Designing an antibody against the RNA-binding protein KhpA

A binder for this site on KhpA had to deal with two kinds of chemistry at once. Its helices and strands placed hydrophobic side chains, which favor burial, close to lysines, an arginine and glutamates, whose charges are costly to remove from water without a partner. Nothing here was measured in an experiment: both the structures and the binding effects were computed.

The target sequence was: MIADFVAQFAKLIASYPDDVRVEVKEGDETAEILLYANQSDIGKLIGKEGKMIGAIKTVISGCKAKDGMSYRINVEAIK

The starting antibody Fv was: VH: QVQLVQSGAEVKKPGASVKVSCKASGYTFTIYAIHWVRQAPGQGLEWMGYIWAEYDETKYNEKFRGKATMTSDTSASTAYMELSSLRSDDTAVYYCARNDSSDFTLAYWGQGTTVTVSS VL: DIVMTQSPSTLSASVGDRVTITCKASQDIDDYLAWYQQKPGKAPKLLISDAKFLESGVPSRFSGSGSGTEFTLTISSLQPDDFATYFCQQSLNFVHTFGQGTKLEIK

Structure prediction before any mutation:
Amino acid sequence: MIADFVAQFAKLIASYPDDVRVEVKEGDETAEILLYANQSDIGKLIGKEGKMIGAIKTVISGCKAKDGMSYRINVEAIK
Amino acid sequence: QVQLVQSGAEVKKPGASVKVSCKASGYTFTIYAIHWVRQAPGQGLEWMGYIWAEYDETKYNEKFRGKATMTSDTSASTAYMELSSLRSDDTAVYYCARNDSSDFTLAYWGQGTTVTVSS
Amino acid sequence: DIVMTQSPSTLSASVGDRVTITCKASQDIDDYLAWYQQKPGKAPKLLISDAKFLESGVPSRFSGSGSGTEFTLTISSLQPDDFATYFCQQSLNFVHTFGQGTKLEIK
């Protein structure tokens, strides 16, 4: 659910949408979302002053009320 | 492996300038910002600003505007910070650091460059 | 600027103790809070990001909690390697200010 949303959101921003992949590492009350993308898209996904990654985080934080999990998102180059 | 390697220690007289370098490796230099952080002897950490080559962007803590000038050479994967009109209270260790993507936290740090300003 | 205030400034503790360090922000920073460890002569090391997420390789005895304006770093069972100075930092707004630091000393 959240992984699919993050992947679709990232694909709209990415120049190489087919390279976008998402992993979720779950803990007891936390989930880390690992967003992999083409190296050339990392800057776009973070955004100037971190504003793009902050926007993504804000949207997925809305899911916290539904499942009680705290989320962190991190962006990494796929290769 | 992400690595930041800084230039060596400097001893300067008041009124001089110093340029500290920070060479990045293990990632594409332009896609993350290089931040500069100051630590005066026996004191805490002060965020000075960053340079982000992808956006041709610099941000300064206003406390250091006019004192510090941040530049970069993308072809050398190197960031620079120049301190001008040095005073004895500019004596500190100066760190470069690279942000992480999640919340701009400083995940990777250089070893620090000691700048000593004395008469 | 957002002011980050840590307490205590110095903490004396013994190996095996549970210790807690607090960090207060002068305004709501959500969870944009990091914790760093610094040993003498060394660069700071990132321990926790987003208030509660342990960085890779950080021992599980470290934990972070809080949101908004109050945050804590807890070491559940203090080890010899943990004696250091700890800093919090907010990253919601520029300037990305640090707390003044908490020195954790052996008792």
């Amino acid at each position: 659910m959240i992984a699919d949303f993050v992947a679709q959101f990232a694909k709209l921003i990415a120049s190489y949408p087919d390279d976008v992949r998402v992993e979720v590492k779950e803990g007891d009350e936390t989930a880390e979302i690992l967003l992999y993308a083409n190296q050339s898209d990392i800057g776009k996904l973070i955004g100037k002053e971190g504003k793009m990654i902050g926007a993504i985080k804000t949207v997925i934080s809305g899911c916290k009320a539904k499942d009680g999990m705290s989320y962190r998102i991190n962006v990494e180059a796929i290769k | 492996q992400v690595q930041l390697v800084q230039s060596g220690a400097e001893v300067k007289k008041p009124g001089a300038s110093v340029k500290v370098s920070c060479k990045a490796s293990g990632y594409t230099f332009t896609i993350y910002a290089i931040h500069w952080v100051r630590q005066a002897p026996g004191q805490g950490l002060e965020w000075m600003g960053y340079i982000w080559a992808e956006y041709d962007e610099t941000k300064y803590n206003e406390k250091f505007r006019g004192k510090a000038t941040m530049t970069s050479d993308t072809s050398a994967s190197t960031a620079y910070m120049e301190l001008s009109s040095l005073r004895s209270d500019d004596t500190a260790v100066y760190y470069c650091a690279r942000n992480d993507s999640s919340d701009f936290t400083l995940a990777y740090w250089g070893q620090g460059t000691t700048v000593t300003v004395s008469s | 600027d957002i002011v980050m205030t840590q307490s205590p400034s110095t903490l004396s503790a013994s190996v095996g103790d549970r210790v807690t360090i607090t960090c207060k922000a002068s305004q709501d920073i959500d969870d944009y809070l990091a914790w760093y460890q610094q040993k003498p002569g060394k660069a700071p090391k990132l321990l926790i990001s987003d208030a509660k997420f342990l960085e890779s390789g950080v021992p599980s005895r470290f934990s972070g909690s809080g949101s908004g304006t109050e945050f804590t770093l807890t070491i559940s069972s203090l080890q010899p390697d943990d004696f250091a100075t700890y800093f919090c930092q907010q990253s919601l707004n520029f300037v990305h200010t640090f707390g003044q630091g908490t020195k954790l000393e052996i008792k």

Binder residues carry H: for the heavy chain or L: for the light chain, and target residues have no prefix. Numbering is sequential along each chain, not by an antibody scheme. Each round mutated the best design so far, called the incumbent.

Round 1 combined L:D31G and L:F94W. The aspartate in CDR-L1 had formed a salt bridge with K57, and the phenylalanine in CDR-L3 had rested against E49. Predicted affinity was about the same, so the starting design stayed. Glycine made no steady contact and the bridge from L:D50 to K57 also disappeared, while tryptophan still met E49. A new hydrogen bond from H:S102 to the I73 backbone may have offset the losses.

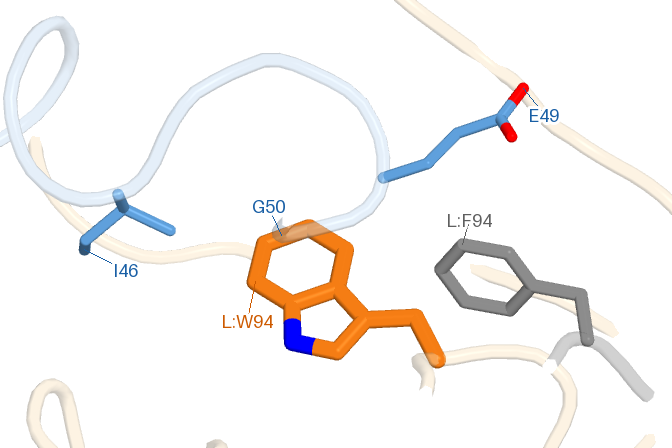
L:F94W near I46, E49 and G50, with the old binder laid onto the new pose (old side chain gray, new orange, target residues blue). Here and below, any dashes link polar atoms that lie close in one sampled model; the text counts only contacts that most of the models share.

Round 2 tried H:S101F in CDR-H3, where serine had touched I46 and V75 and hydrogen-bonded to N74 and the V75 backbone. The variant was predicted to bind more tightly and became the incumbent. The ring contacted I42, L45, I46, I53, I73, N74 and V75, spanning helix and strand. Burying so much nonpolar surface probably outweighed the lost hydrogen bonds.

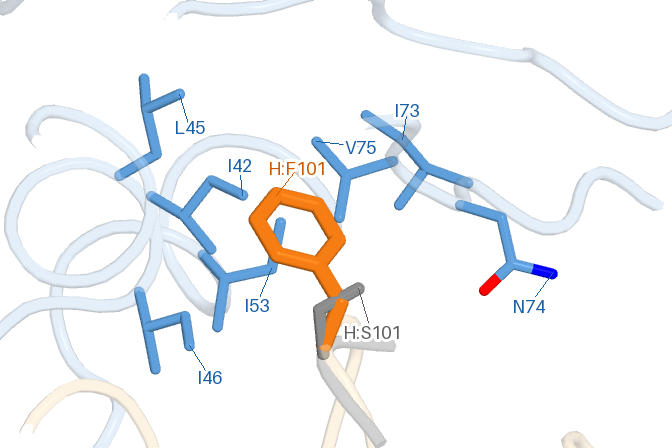
H:S101F among I42, L45, I46, I53, I73 and V75.

In round 3, L:F94R replaced the ring lying against E49. It scored level with the incumbent and was not kept. Arginine made a salt bridge and a backbone hydrogen bond with E49, but H:K59 lost its own bridge to that glutamate, suggesting that one charge partner had simply displaced another.

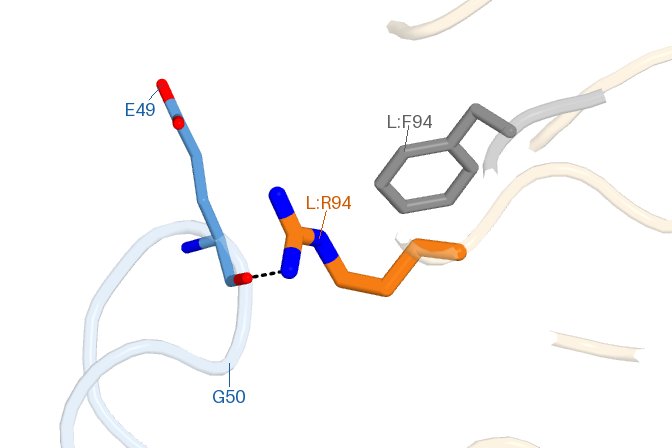
L:F94R beside E49 and G50, with the old binder laid onto the new pose.

Round 4 paired H:Y55F with L:D50S. The CDR-H2 tyrosine had covered G43, G47 and K48 and hydrogen-bonded to the G43 backbone; the CDR-L2 aspartate had bridged to K57. Predicted affinity was higher, and both mutations were carried forward. Phenylalanine kept the packing without the hydrogen bond, serine lay against R72, and L:D31 took up the bridge to K57. The discarded polar groups may have been dispensable, though neither mutation could be credited alone.

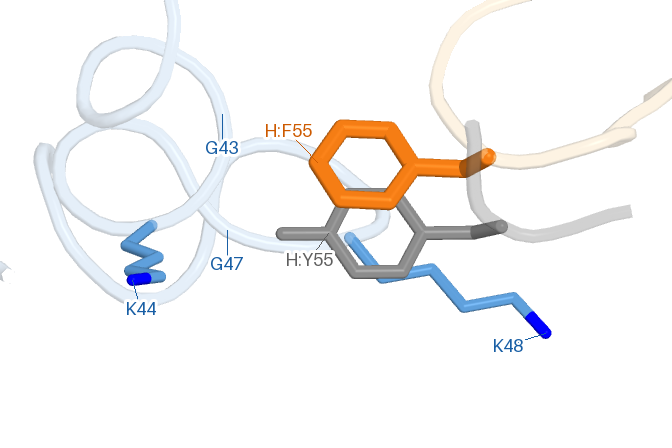
H:Y55F beside G43, G47 and K48.

Round 5 made L:S50D and L:F94G, at residues that had touched R72 and E49 respectively. This design was predicted to bind far worse. Aspartate regained its bridge to K57, but H:D103 lost one there, and glycine had no steady contact. Competition for the lysine, or a looser CDR-L3 without its ring, could have been responsible.

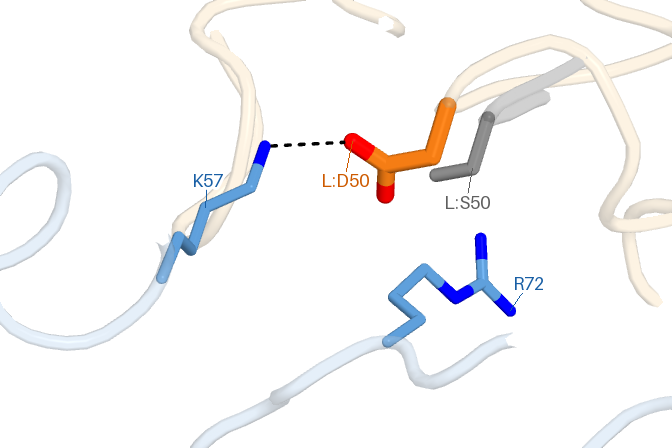
L:S50D with K57 and R72.

Round 6 introduced H:W52L and L:S49Q. The CDR-H2 tryptophan had leaned on I46, and the framework serine had hydrogen-bonded to R72. The pair scored below the incumbent. Glutamine preserved the bond to R72, whereas leucine had no lasting hold on the target, so the missing tryptophan surface was a plausible cause.

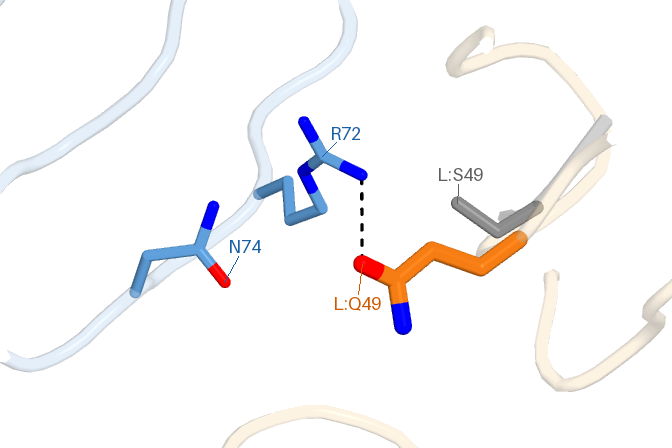
L:S49Q near R72 and N74.

In round 7, L:D31T changed the aspartate bridging to K57, and L:S50I changed the serine beside R72. By the model, the result was much less likely to bind. Threonine only grazed K64, while isoleucine stayed against R72. Because H:D103 also let go of K57, that lysine lost two acidic partners, which new bridges to K64 and E29 apparently could not replace.

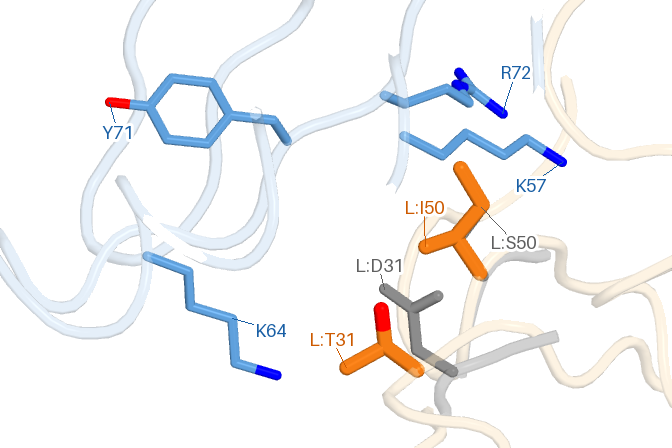
L:S50I and L:D31T with K57, K64, Y71 and R72.

Round 8 tested H:I31V with H:F55T. The CDR-H1 isoleucine had touched Q39 and I42, and the phenylalanine had covered G43, G47 and K48. Predicted affinity was lower. Valine reached only I42 and threonine scarcely met G43, so the shorter side chains probably buried too little surface.

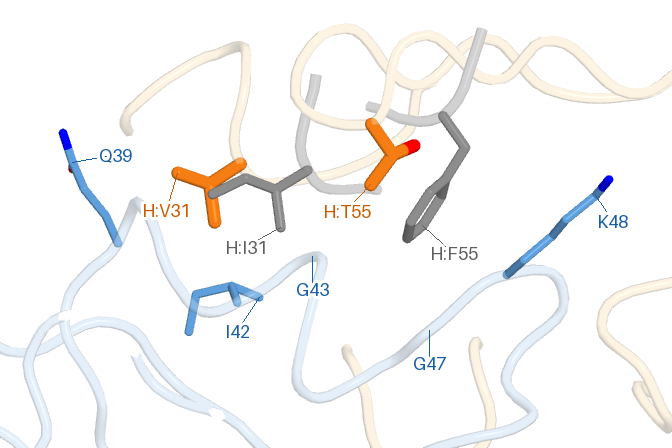
H:I31V and H:F55T with Q39, I42, G43, G47 and K48.

Round 9 combined H:W52K, at the contact with I46, and L:F53S, at a CDR-L2 ring lying across T30, A31, S70, Y71 and R72. The variant scored far below the incumbent. No reliable bound arrangement emerged, so there were no new contacts to interpret. Losing two aromatic surfaces together was a possible explanation.

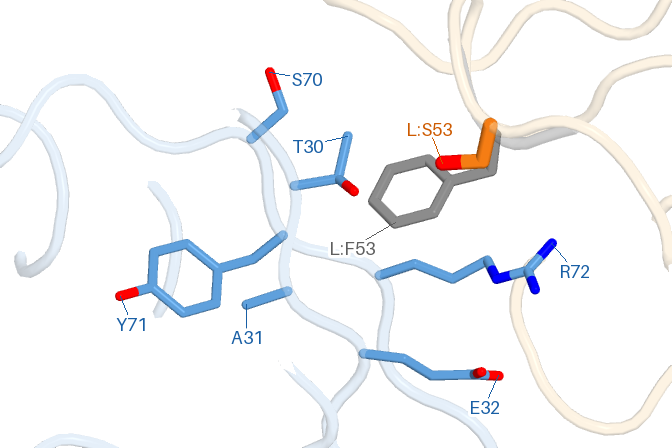
L:F53S near T30, S70, Y71 and R72, with the variant laid onto the earlier design's pose.

Round 10 made H:E57H and L:S50Q. The CDR-H2 glutamate had touched K48 near the like-charged E49, and the serine had touched R72. The design was predicted to bind more weakly. Histidine kept the K48 contact without the repulsion, and glutamine added a hydrogen bond to the Y71 backbone. However, CDR-H3 lost contacts with V75, N74 and K57, which may have cost more than these local gains returned.

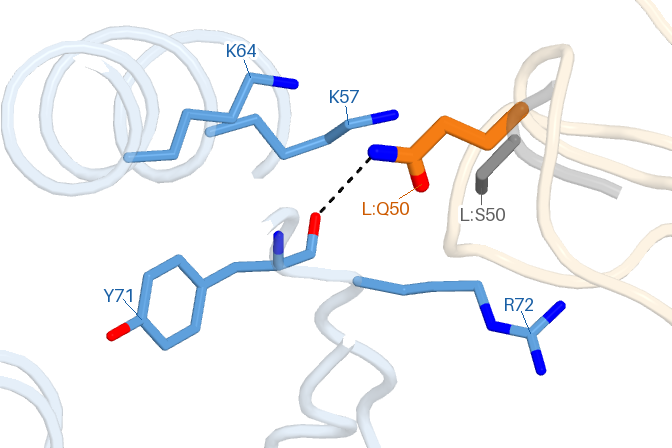
L:S50Q with K57, K64, Y71 and R72.

In round 11, H:D103R replaced a CDR-H3 aspartate that had formed a salt bridge with K57. Predicted affinity was much lower. Arginine ended up against the positive R72, and H:F101 lost touch with V75. This lone mutation probably hurt by exchanging an attraction for a repulsion.

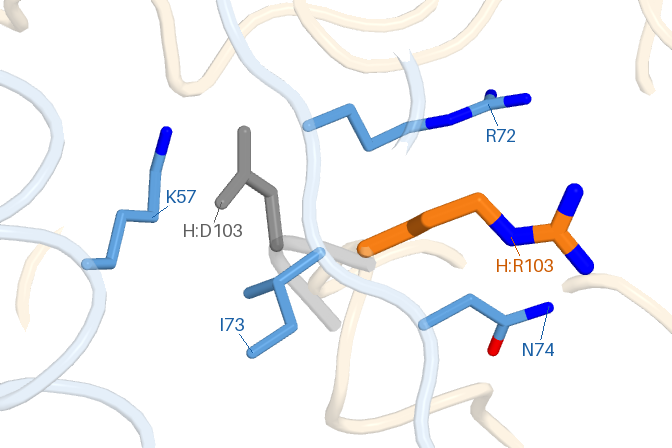
H:D103R near K57, R72, I73 and N74.

Round 12 joined H:W52D to H:F55Y, changing the ring on I46 and the ring over G43, G47 and K48. The variant was predicted to bind worse. Tyrosine recovered its hydrogen bond to the G43 backbone, but aspartate made no steady contact. A short, charged side chain was presumably a poor substitute for tryptophan beside an isoleucine.

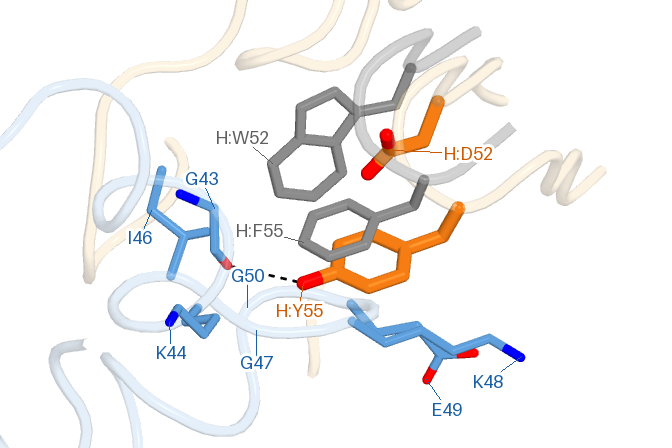
H:F55Y and H:W52D near G43, I46, G47 and K48.

Round 13 restored two starting residues through H:F55Y and H:F101S. The first phenylalanine had covered G43, G47 and K48, and the second, in this incumbent, had touched I46 and V75. The combination scored below the incumbent. Both new residues hydrogen-bonded to the target backbone, and serine still met I46 and V75, but those bonds seemed not to repay the loss of hydrophobic bulk.

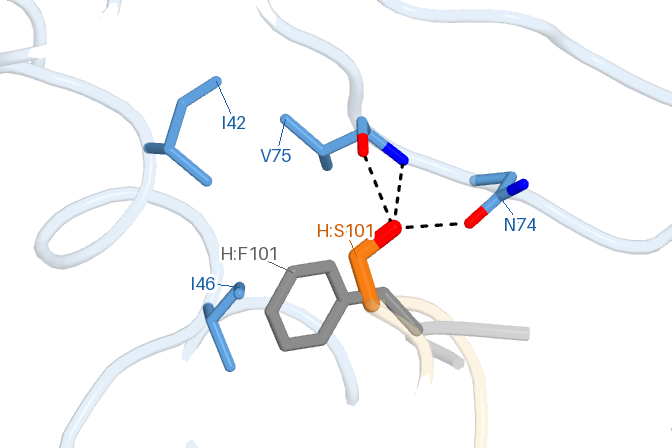
H:F101S with I42, I46, N74 and V75.

Round 14 made only H:F101V, at the same contact with I46 and V75. It was predicted to bind more weakly. Valine touched both residues and N74 as well, so the contacts alone did not explain the drop. Perhaps it filled the space less completely than a ring.

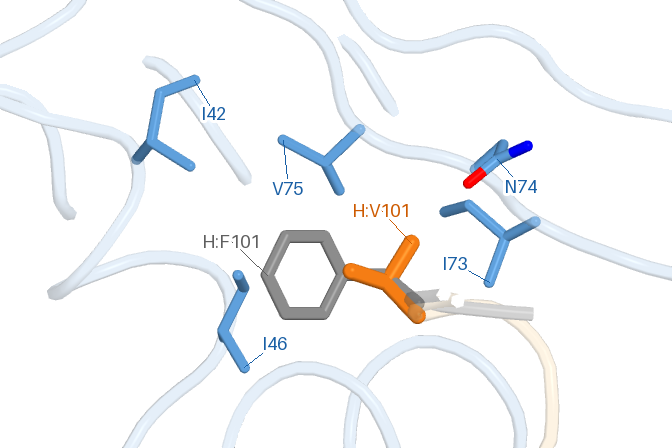
H:F101V near I46, I73, N74 and V75.

Round 15 combined H:I31N and H:S102F. Isoleucine had rested on Q39 and I42, while the CDR-H3 serine had hydrogen-bonded to R72 and touched N74. This design was predicted to bind better and became the incumbent. Asparagine hydrogen-bonded to the backbones of Q39 and G43, and phenylalanine reached I53, K57, I60, R72 and I73, although H:D103 lost its bridge to K57. The gain could have come from the backbone bonds, the added burial or both.

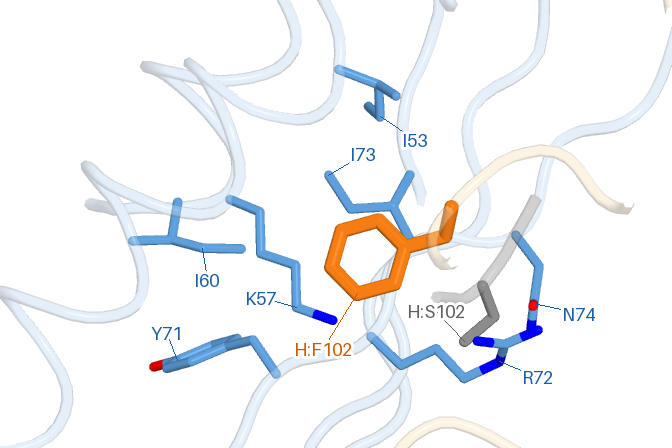
H:S102F among I53, K57, I60, R72 and I73.

In round 16, H:W52H altered the ring on I46 and G47, and H:F102W altered the one among I53, K57, I60, R72 and I73. Predicted affinity hardly changed, and the incumbent stayed. Histidine only brushed I46 and G47, while the new tryptophan lost I60 but hydrogen-bonded to the Y71 backbone. Either both rings were tolerated or their effects cancelled.

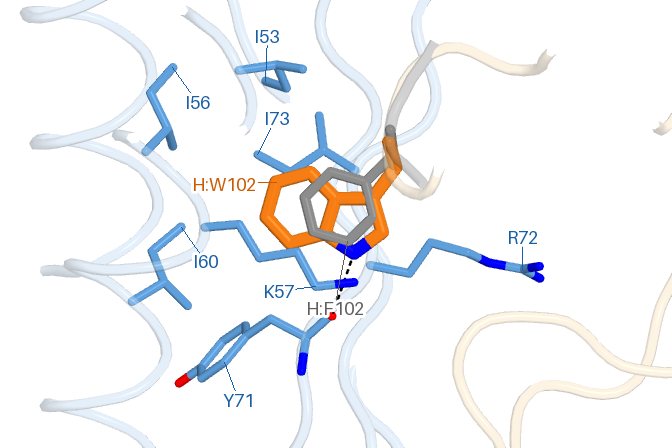
H:F102W with I53, K57, I60, Y71, R72 and I73.

Round 17 paired H:F55M with H:F101R. The first ring had touched G47 and K48; the second by then lay among L35, I42, L45, I46, I53, I73 and V75. By the model, the variant was far less likely to bind. Methionine kept the loop contacts, but arginine left the hydrophobic cluster for a spot beside the positive R72, and H:N31 lost its backbone bonds. Lost burial and charge repulsion were the likely causes.

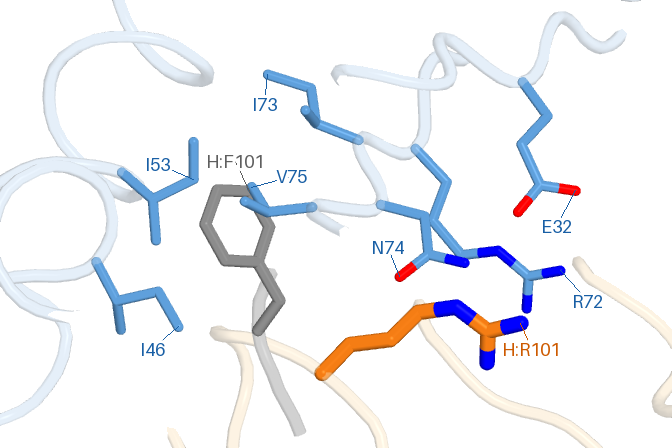
H:F101R near I46, I53, R72 and N74.

Round 18 made H:F101S, in that same hydrophobic cluster, and L:S50D, at a serine that had hydrogen-bonded to R72. The design was predicted to bind much more weakly. H:S101 merely skimmed I73 and N74, and although L:D50 bridged to K57, H:D100 lost its bridge to R72. Uncovering the cluster probably contributed, but the two effects were not separated.

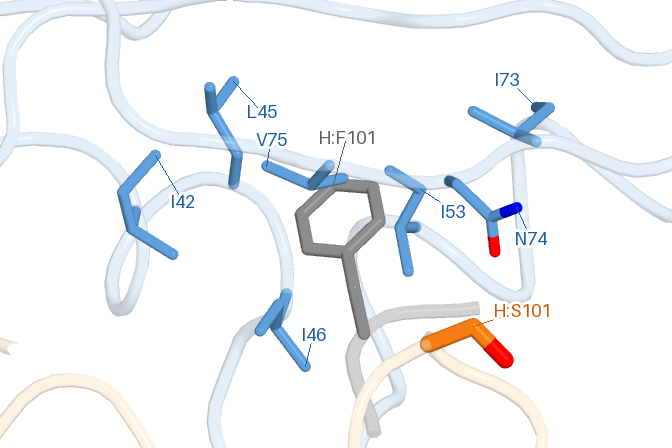
H:F101S with I42, L45, I46, I53, I73 and V75.

The best design was therefore the incumbent from round 15, carrying H:I31N, H:Y55F, H:S101F, H:S102F and L:D50S. It was predicted to bind far more tightly than the start, with a confidently modelled interface.

Its sequence was: VH: QVQLVQSGAEVKKPGASVKVSCKASGYTFTNYAIHWVRQAPGQGLEWMGYIWAEFDETKYNEKFRGKATMTSDTSASTAYMELSSLRSDDTAVYYCARNDFFDFTLAYWGQGTTVTVSS VL: DIVMTQSPSTLSASVGDRVTITCKASQDIDDYLAWYQQKPGKAPKLLISSAKFLESGVPSRFSGSGSGTEFTLTISSLQPDDFATYFCQQSLNFVHTFGQGTKLEIK

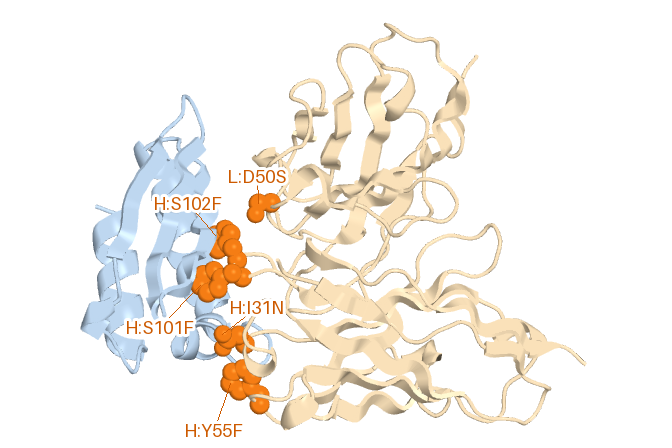
The whole final complex, with the target pale blue, the binder pale orange and side chains that differ from the start as orange spheres.

The predictions favored an aromatic CDR-H3 set into the hydrophobic surface between KhpA's helices and strands. The clearest evidence was for H:F101, around I46 and V75, which outscored both serine and valine in single mutations. H:F102 extended the coverage toward I60 and H:N31 bonded to helix backbone, though they were favored only as a pair. Rings at H:52, H:55 and L:53 covered the flanks, again on evidence from paired mutations.

Around this core, the predictions favored acidic or small polar partners for the target's positive charges: L:D31 for K57, and H:D100, H:D103, L:S49 and L:S50 for R72. They disfavored arginine at H:101 or H:103, and combinations that replaced L:S50 with something larger or swapped the flanking rings for nonaromatic side chains. An extra hydrogen bond or salt bridge was no assurance of higher predicted affinity, particularly when it displaced an existing partner or came at the expense of hydrophobic packing.